# Minibinder replacements against 2-iminobutanoate/2-iminopropanoate deaminase

The target was 2-iminobutanoate/2-iminopropanoate deaminase from Micrococcales.

Target sequence: MPRKDVNLTPPTESQLYSDAVVANGMVFTTGQMPLDSNWDLIATDFDAQARFVFERLATLLTASGSSPSDVIRLTIYLSDIDNTAALVPQRRAFLGAARPASVIVQTGNFGTPGMFLEVEAIATLTAQL

Starting binder sequence: MPVFDLDDDDQRDELRRALDRWLERTRERRARDGVKPWVVAYNPDLGEGVQIPVDPDARPDDVLRSIREAAARARREVGASSDRDRLILPGA

Computed backbone of the complex, before any changes:
């Protein structure tokens, strides 16, 4: 099966990544961040950043022919691990009944001041019936 | 998450109703957190989307027209048509 690159915005010539790559029946996403197209933070509040990140991740999976319920690996990077509990509502809403292999990693400060999280996923393509 | 063909007349009423519901929820969320809402028009043949900011207080017909215009513009820049675009409403 040929590799397919998926991007939610047109990639620039200098861009060295795609938002997601589809290969071998699987989807691999880049880290979704709470940043707009100018690389500015979309909100200062943790809950707002988490909502945006998980919504963008779900949108990217959908564009890739997948869904949150097809996620098999979820990696969550937090600037402050003490935000793990605050993450639960958005995590639950995103996953529904799915229970992927998951890890949360404390990174310390991201390059963008005030950024609290980044999330990447590995998923299978949604089965077609 | 429902996906709509952007130029499919058979889906027009369903898309309009989905957009109306989405705009209502999005107005409520923006009032709470100030985050500007957005949608994606995704071309599966190109593997490319265009992320389009949305004014949730605009009329649904004006929103849909703006989305179609942005998608058509993005595809013209690469010599393609927006006939194949699919609309994705985040959080729908």
């Amino acid at each position: 099966m040929p590799r397919k690159d998926v991007n939610l915005t047109p990639p620039t010539e200098s861009q060295l990544y795609s938002d997601a790559v589809v290969a071998n029946g699987m989807v691999f996403t880049t880290g979704q961040m709470p940043l707009d197209s100018n690389w500015d933070l979309i909100a200062t509040d943790f809950d707002a950043q988490a909502r945006f990140v998980f919504e963008r991740l779900a949108t990217l999976l959908t564009a890739s022919g997948s869904s949150p319920s097809d996620v098999i690996r979820l990696t969550i990077y937090l600037s402050d691990i003490d935000n793990t509990a605050a993450l639960v509502p958005q995590r639950r809403a995103f996953l529904g009944a799915a229970r992927p292999a998951s890890v949360i990693v404390q990174t310390g400060n991201f390059g963008t001041p005030g950024m609290f999280l980044e999330v990447e996923a590995i998923a299978t393509l949604t089965a077609q019936l | 998450m429902p996906v709509f063909d952007l130029d499919d007349d058979d889906q027009r009423d369903e898309l309009r109703r989905a957009l109306d519901r989405w705009l209502e929820r999005t107005r409520e969320r923006r009032a709470r957190d100030g985050v500007k809402p957005w949608v994606v028009a995704y071309n599966p043949d190109l593997g490319e989307g265009v992320q389009i900011p949305v004014d949730p207080d605009a009329r649904p017909d004006d929103v849909l027209r703006s989305i179609r215009e942005a998608a058509a513009r993005a595809r013209r820049e690469v010599g393609a048509s927006s006939d194949r675009d699919r609309l994705i409403l985040p959080g729908a």

All structures and binding outcomes described here were computed, not measured.

## Design 1: Gly49 to Gln

Replacing binder Gly49 with Gln gave a far poorer predicted binder than the starting sequence, which remained the template. Gly49, in the third strand, had formed a backbone hydrogen bond with target Asn7. The variant could not be placed reliably on the target, perhaps because a side chain obstructed that pairing.

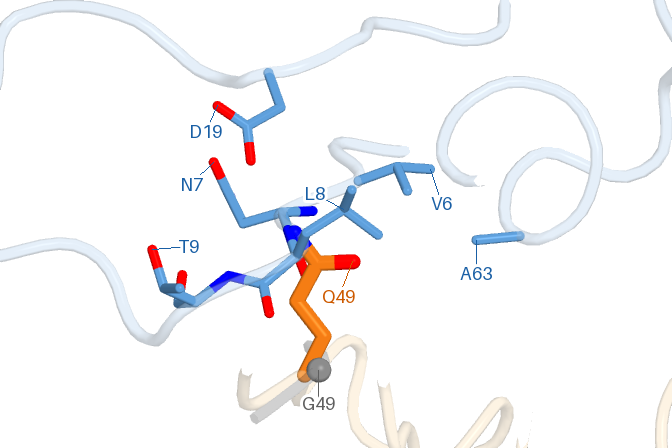
Gly49 to Gln, overlaid on the template's pose, with the old residue in gray, the new in orange and target residues, including Val6 to Thr9, in blue. Dashes in these pictures mark polar contacts in a single prediction; the text follows the consensus of the predictions, so the two can differ.

## Design 2: Gln51 to Thr

With binder Gln51 changed to Thr, the modelled interface improved. This third-strand position kept its backbone pairing with target Leu8 and its hydrogen bond to Arg56. Thr added hydrogen bonds to the target's Leu8 backbone and Thr9, and rested against Arg56. Its short, hydroxyl-bearing side chain favors strands and probably suited this close approach. This design became the template.

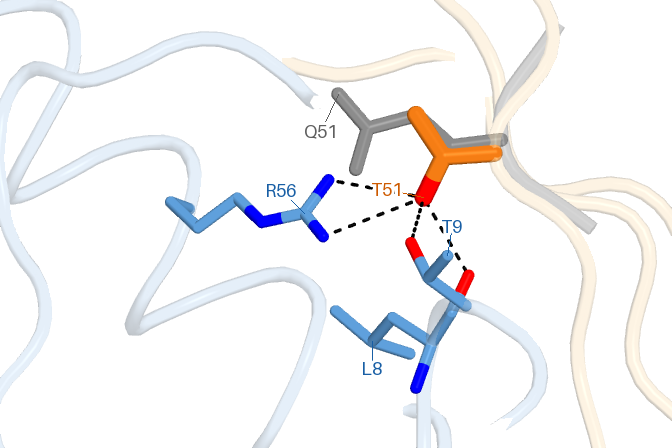
Gln51 to Thr, with target Leu8, Thr9 and Arg56.

## Design 3: Gly49 to His

The replacement of binder Gly49 with His scored far below the template. Where glycine had paired with target Asn7, histidine left no dependable model of the complex. As with Gln, a lack of room was a plausible cause.

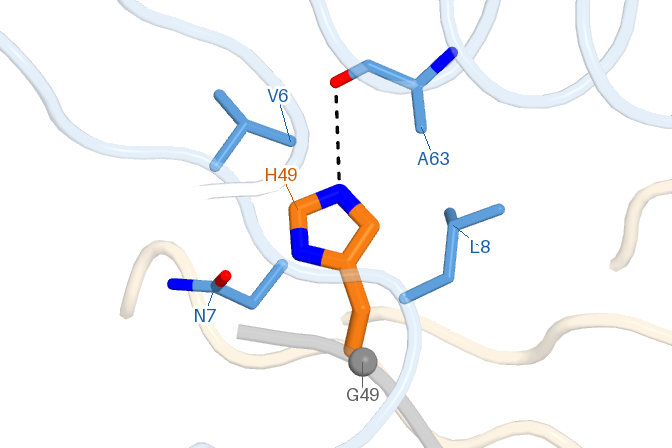
Gly49 to His, with target Val6, Asn7, Leu8 and Ala63.

## Design 4: Thr51 to Ala

When binder Thr51 became Ala, the modelled interface deteriorated sharply. Ala only grazed target Leu8 and Thr9, and the hydrogen bonds to Leu8, Thr9 and Arg56 disappeared. Even the backbone pairing at this position was lost, suggesting that the side chain had helped hold the strand in place.

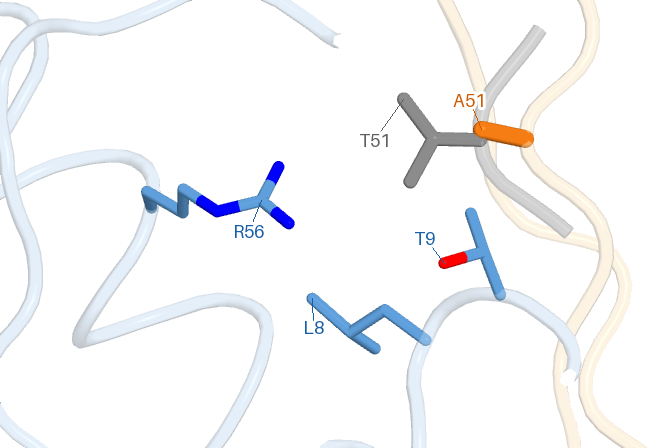
Thr51 to Ala, with target Leu8, Thr9 and Arg56.

## Design 5: Leu46 to Lys

A design with binder Leu46 changed to Lys was predicted to bind better and became the template. Both loop residues made only marginal contact with target Lys4 and Asp5. Elsewhere, binder Arg29 no longer sat near the like-charged target Arg51, while binder Thr51 lost its hydrogen bond to target Thr9. These contacts did not clearly explain the gain.

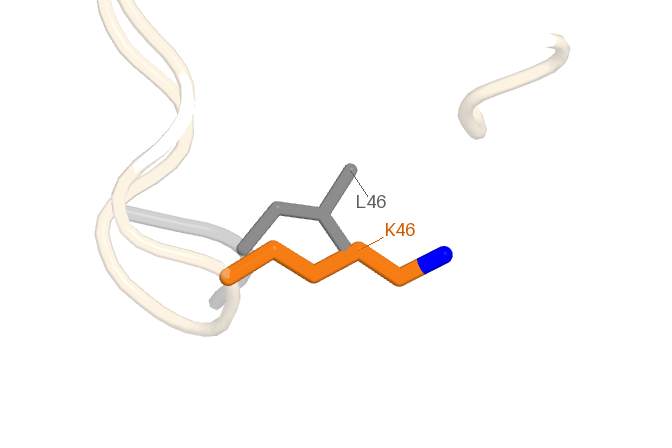
Leu46 to Lys, with no target residue near enough to show.

## Design 6: Gly49 to Ala

Changing binder Gly49 to Ala produced a much poorer predicted binder. Ala kept the backbone bond to target Asn7 and touched Leu8, but binder Val50 lost its backbone bond to target Leu8, and binder Thr51 its hydrogen bond to target Arg56. Even a methyl group seemed enough to disturb the neighboring pairing.

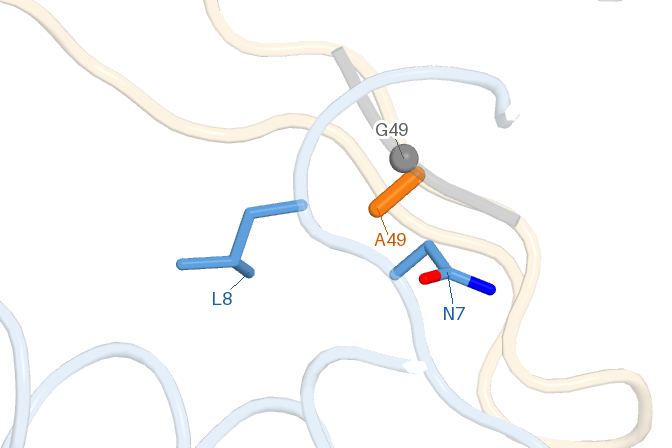
Gly49 to Ala, with target Asn7 and Leu8.

## Design 7: Gly49 to Leu

With Leu in place of binder Gly49, the design scored far below the template. Leu lay against target Val6, Asn7, Leu8 and Ala63, but the backbone bonds from binder positions 47, 49 and 50 were lost. The added hydrophobic contact apparently could not compensate for the broken strand pairing.

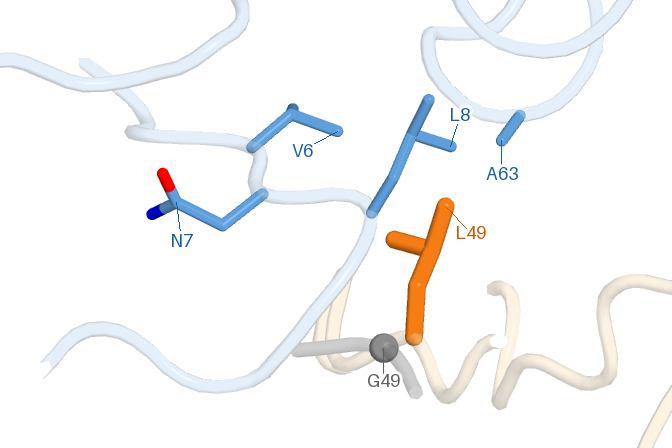
Gly49 to Leu, with target Val6, Asn7, Leu8 and Ala63.

## Design 8: Thr26 to Ala, Arg30 to Leu and Asp45 to Glu

Three binder replacements, Thr26 to Ala, Arg30 to Leu and Asp45 to Glu, together improved the modelled interface, and all entered the template. Positions 26 and 30, in the first helix, had no consistent target contact before or after, and loop position 45 still only brushed target Lys4.

New packing appeared elsewhere: binder Arg32, Val35 and Pro90 met target Arg51, Phe52 and Glu55, respectively. The benefit may have been indirect, and this design alone could not assign it to any one replacement.

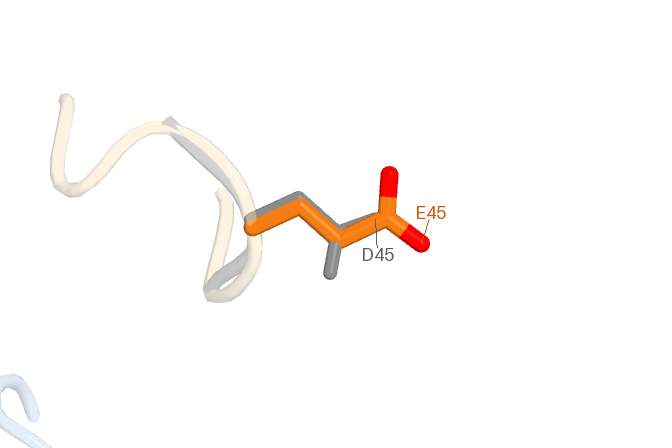
Asp45 to Glu, with no target residue close enough to draw.

## Design 9: Arg29 to Glu

Swapping binder Arg29 for Glu gave a poorer predicted binder. In the template, this first-helix arginine had only lightly touched target Glu55. The replacement put two negative charges close together, which probably caused repulsion. Packing of binder Arg32 on target Arg51 and of binder Val35 on target Phe52 was also lost.

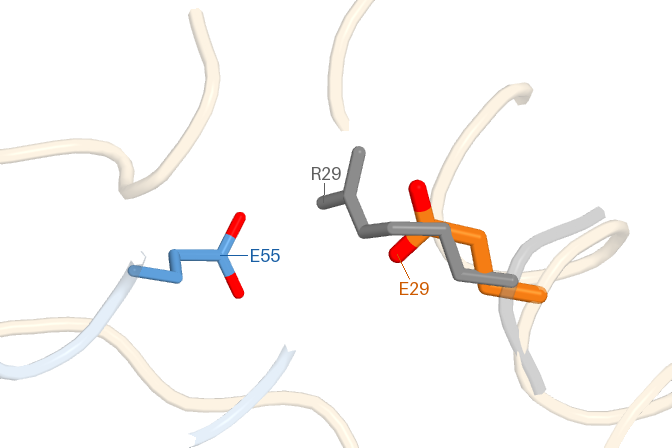
Arg29 to Glu, with target Glu55.

## Design 10: Asp33 to Tyr

The modelled interface deteriorated when binder Asp33 became Tyr. From the first helix, Asp had contacted target Ala48 and formed a salt bridge with Arg51. Tyr hydrogen-bonded to that arginine and lay against it, but lost the Ala48 contact. A neutral ring was probably a poor substitute for the complementary charge.

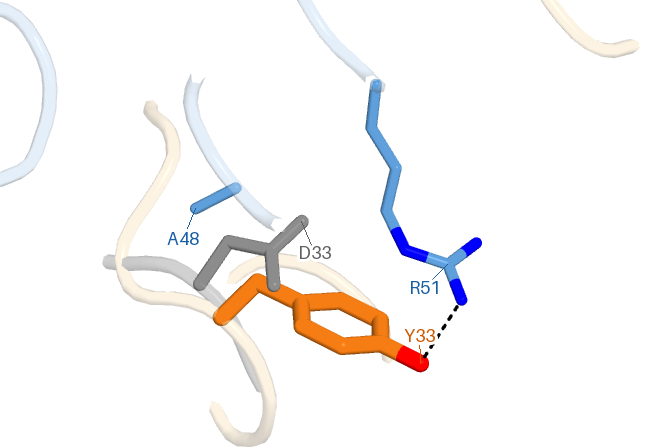
Asp33 to Tyr, with target Ala48 and Arg51.

## Design 11: Glu45 to Asp

Returning binder Glu45 to Asp scored about level with the template, which kept Glu. Either acid barely reached target Lys4. This suggested that the gain in design 8 came from Thr26 to Ala, Arg30 to Leu or both.

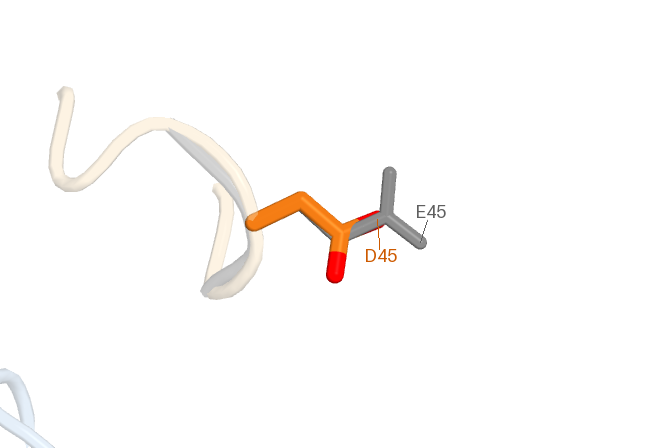
Glu45 to Asp, with no target residue near enough to show.

## Design 12: Trp38 to Gly

With binder Trp38 replaced by Gly, the design was predicted to bind worse. The second-strand tryptophan had covered Phe52, Glu55, Arg56 and Thr59 on a target helix, whereas Gly made no lasting contact. Binder Thr51 also lost its hold on target Arg56, so the ring may have helped position that arginine as well as burying surface.

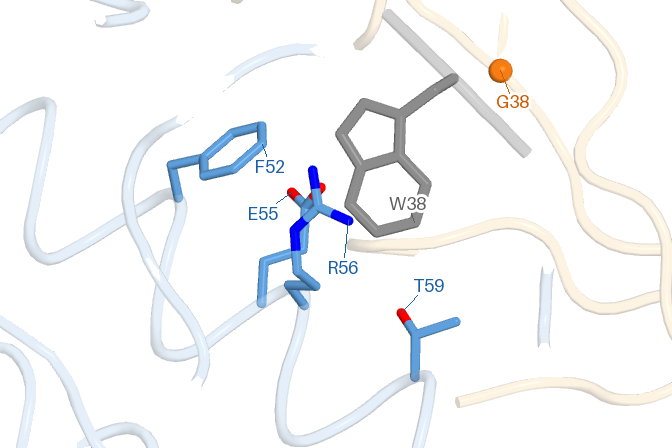
Trp38 to Gly, with target Phe52, Glu55, Arg56 and Thr59.

## Design 13: Val40 to Phe

Replacing binder Val40 with Phe made the modelled interface deteriorate greatly. This second-strand position retained contact with target Leu8 and Thr59 and added Ala63. However, binder Gly49 lost its backbone bond to target Asn7, and binder Trp38 and Val50 parted from target Phe52 and Pro10, respectively. The larger ring probably wedged the surfaces apart.

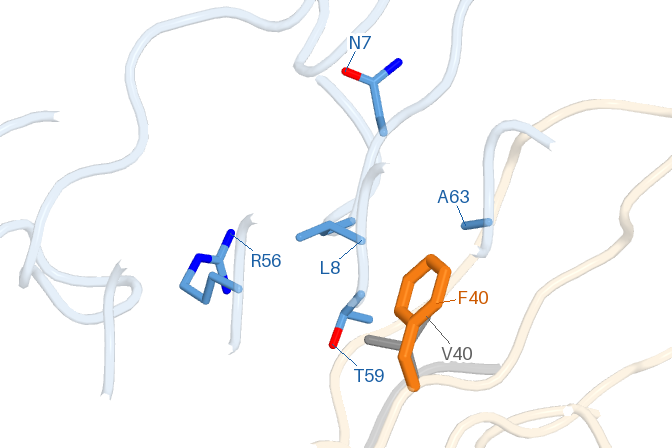
Val40 to Phe, with target Asn7, Leu8, Arg56, Thr59 and Ala63.

## Design 14: Pro90 to Tyr

The change of binder Pro90 to Tyr scored below the template. Tyr preserved this loop position's contact with target Glu55 and also reached Ala58, but the backbone of binder Gly91 lost its hydrogen bond to target Glu55. Proline's rigidity may have held the loop in a suitable shape for that bond.

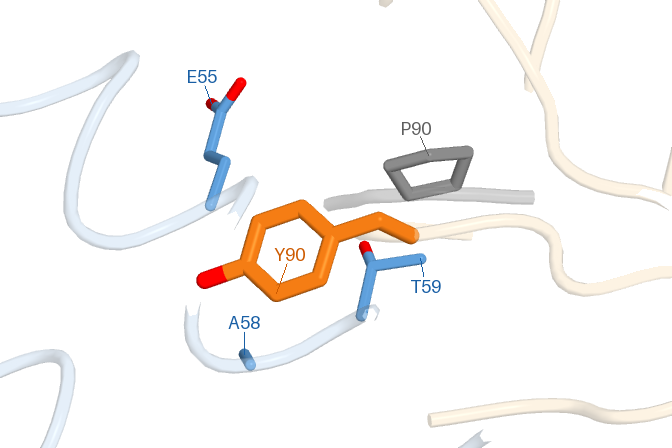
Pro90 to Tyr, with target Glu55, Ala58 and Thr59.

## Design 15: Thr51 to Trp

Putting Trp in place of binder Thr51 yielded a poorer predicted binder. Backbone pairing with target Leu8 survived, and the ring reached target Asp36 and Ser37. The additional hydrogen bond to Leu8 and the contacts with target Arg56 were lost, and these probably mattered more than the new packing.

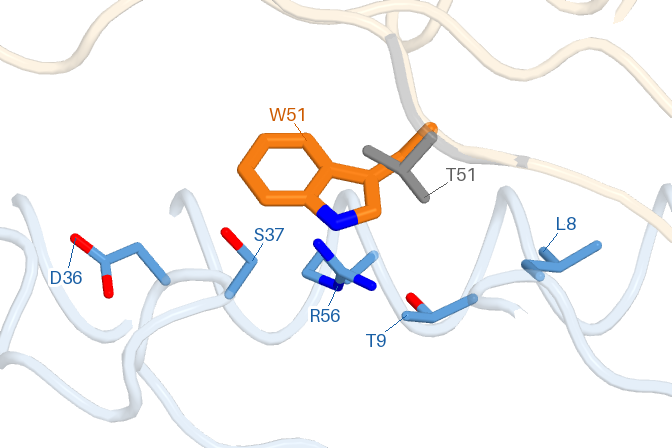
Thr51 to Trp, with target Leu8, Thr9, Asp36, Ser37 and Arg56.

## Design 16: Tyr42 to Phe

Predicted binding was essentially unchanged when binder Tyr42 became Phe, and the template kept Tyr. Both rings at this second-strand position rested on target Ala63, suggesting that the hydroxyl contributed little.

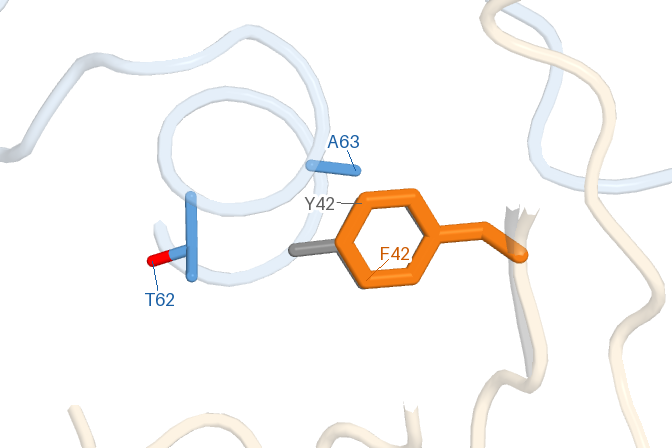
Tyr42 to Phe, with target Thr62 and Ala63.

## Replacements carried forward

The best overall was design 8, which carried Thr26 to Ala, Arg30 to Leu, Asp45 to Glu, Leu46 to Lys and Gln51 to Thr. It was predicted to bind far better than the starting binder, and its interface was modelled with confidence.

Final binder sequence: MPVFDLDDDDQRDELRRALDRWLERARERLARDGVKPWVVAYNPEKGEGVTIPVDPDARPDDVLRSIREAAARARREVGASSDRDRLILPGA

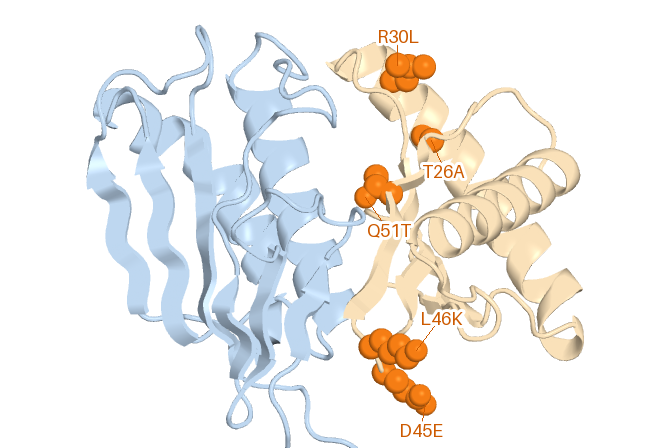
The final complex, with the target in pale blue, the binder in pale orange and side chains that differ from the start as orange spheres.

## What the predictions favored

The predictions favored a binder strand, spanning positions 47 to 51, whose backbone paired with target Asn7 and Leu8. Position 49 needed glycine, as every alternative tried was far worse. At position 51, the small, polar Thr scored above Gln, Ala and Trp.

Against the target helix, the models preferred a broad aromatic side chain at binder position 38, a compact hydrophobic one at 40, and an acid at 33 facing target Arg51. Tyr and Phe served about equally at 42, and Pro was preferred to Tyr at 90.

The changes to avoid, by these predictions, were an acid at binder position 29 near target Glu55, stripping the side chains at 38 or 51, and added bulk that gained packing at the expense of backbone hydrogen bonds.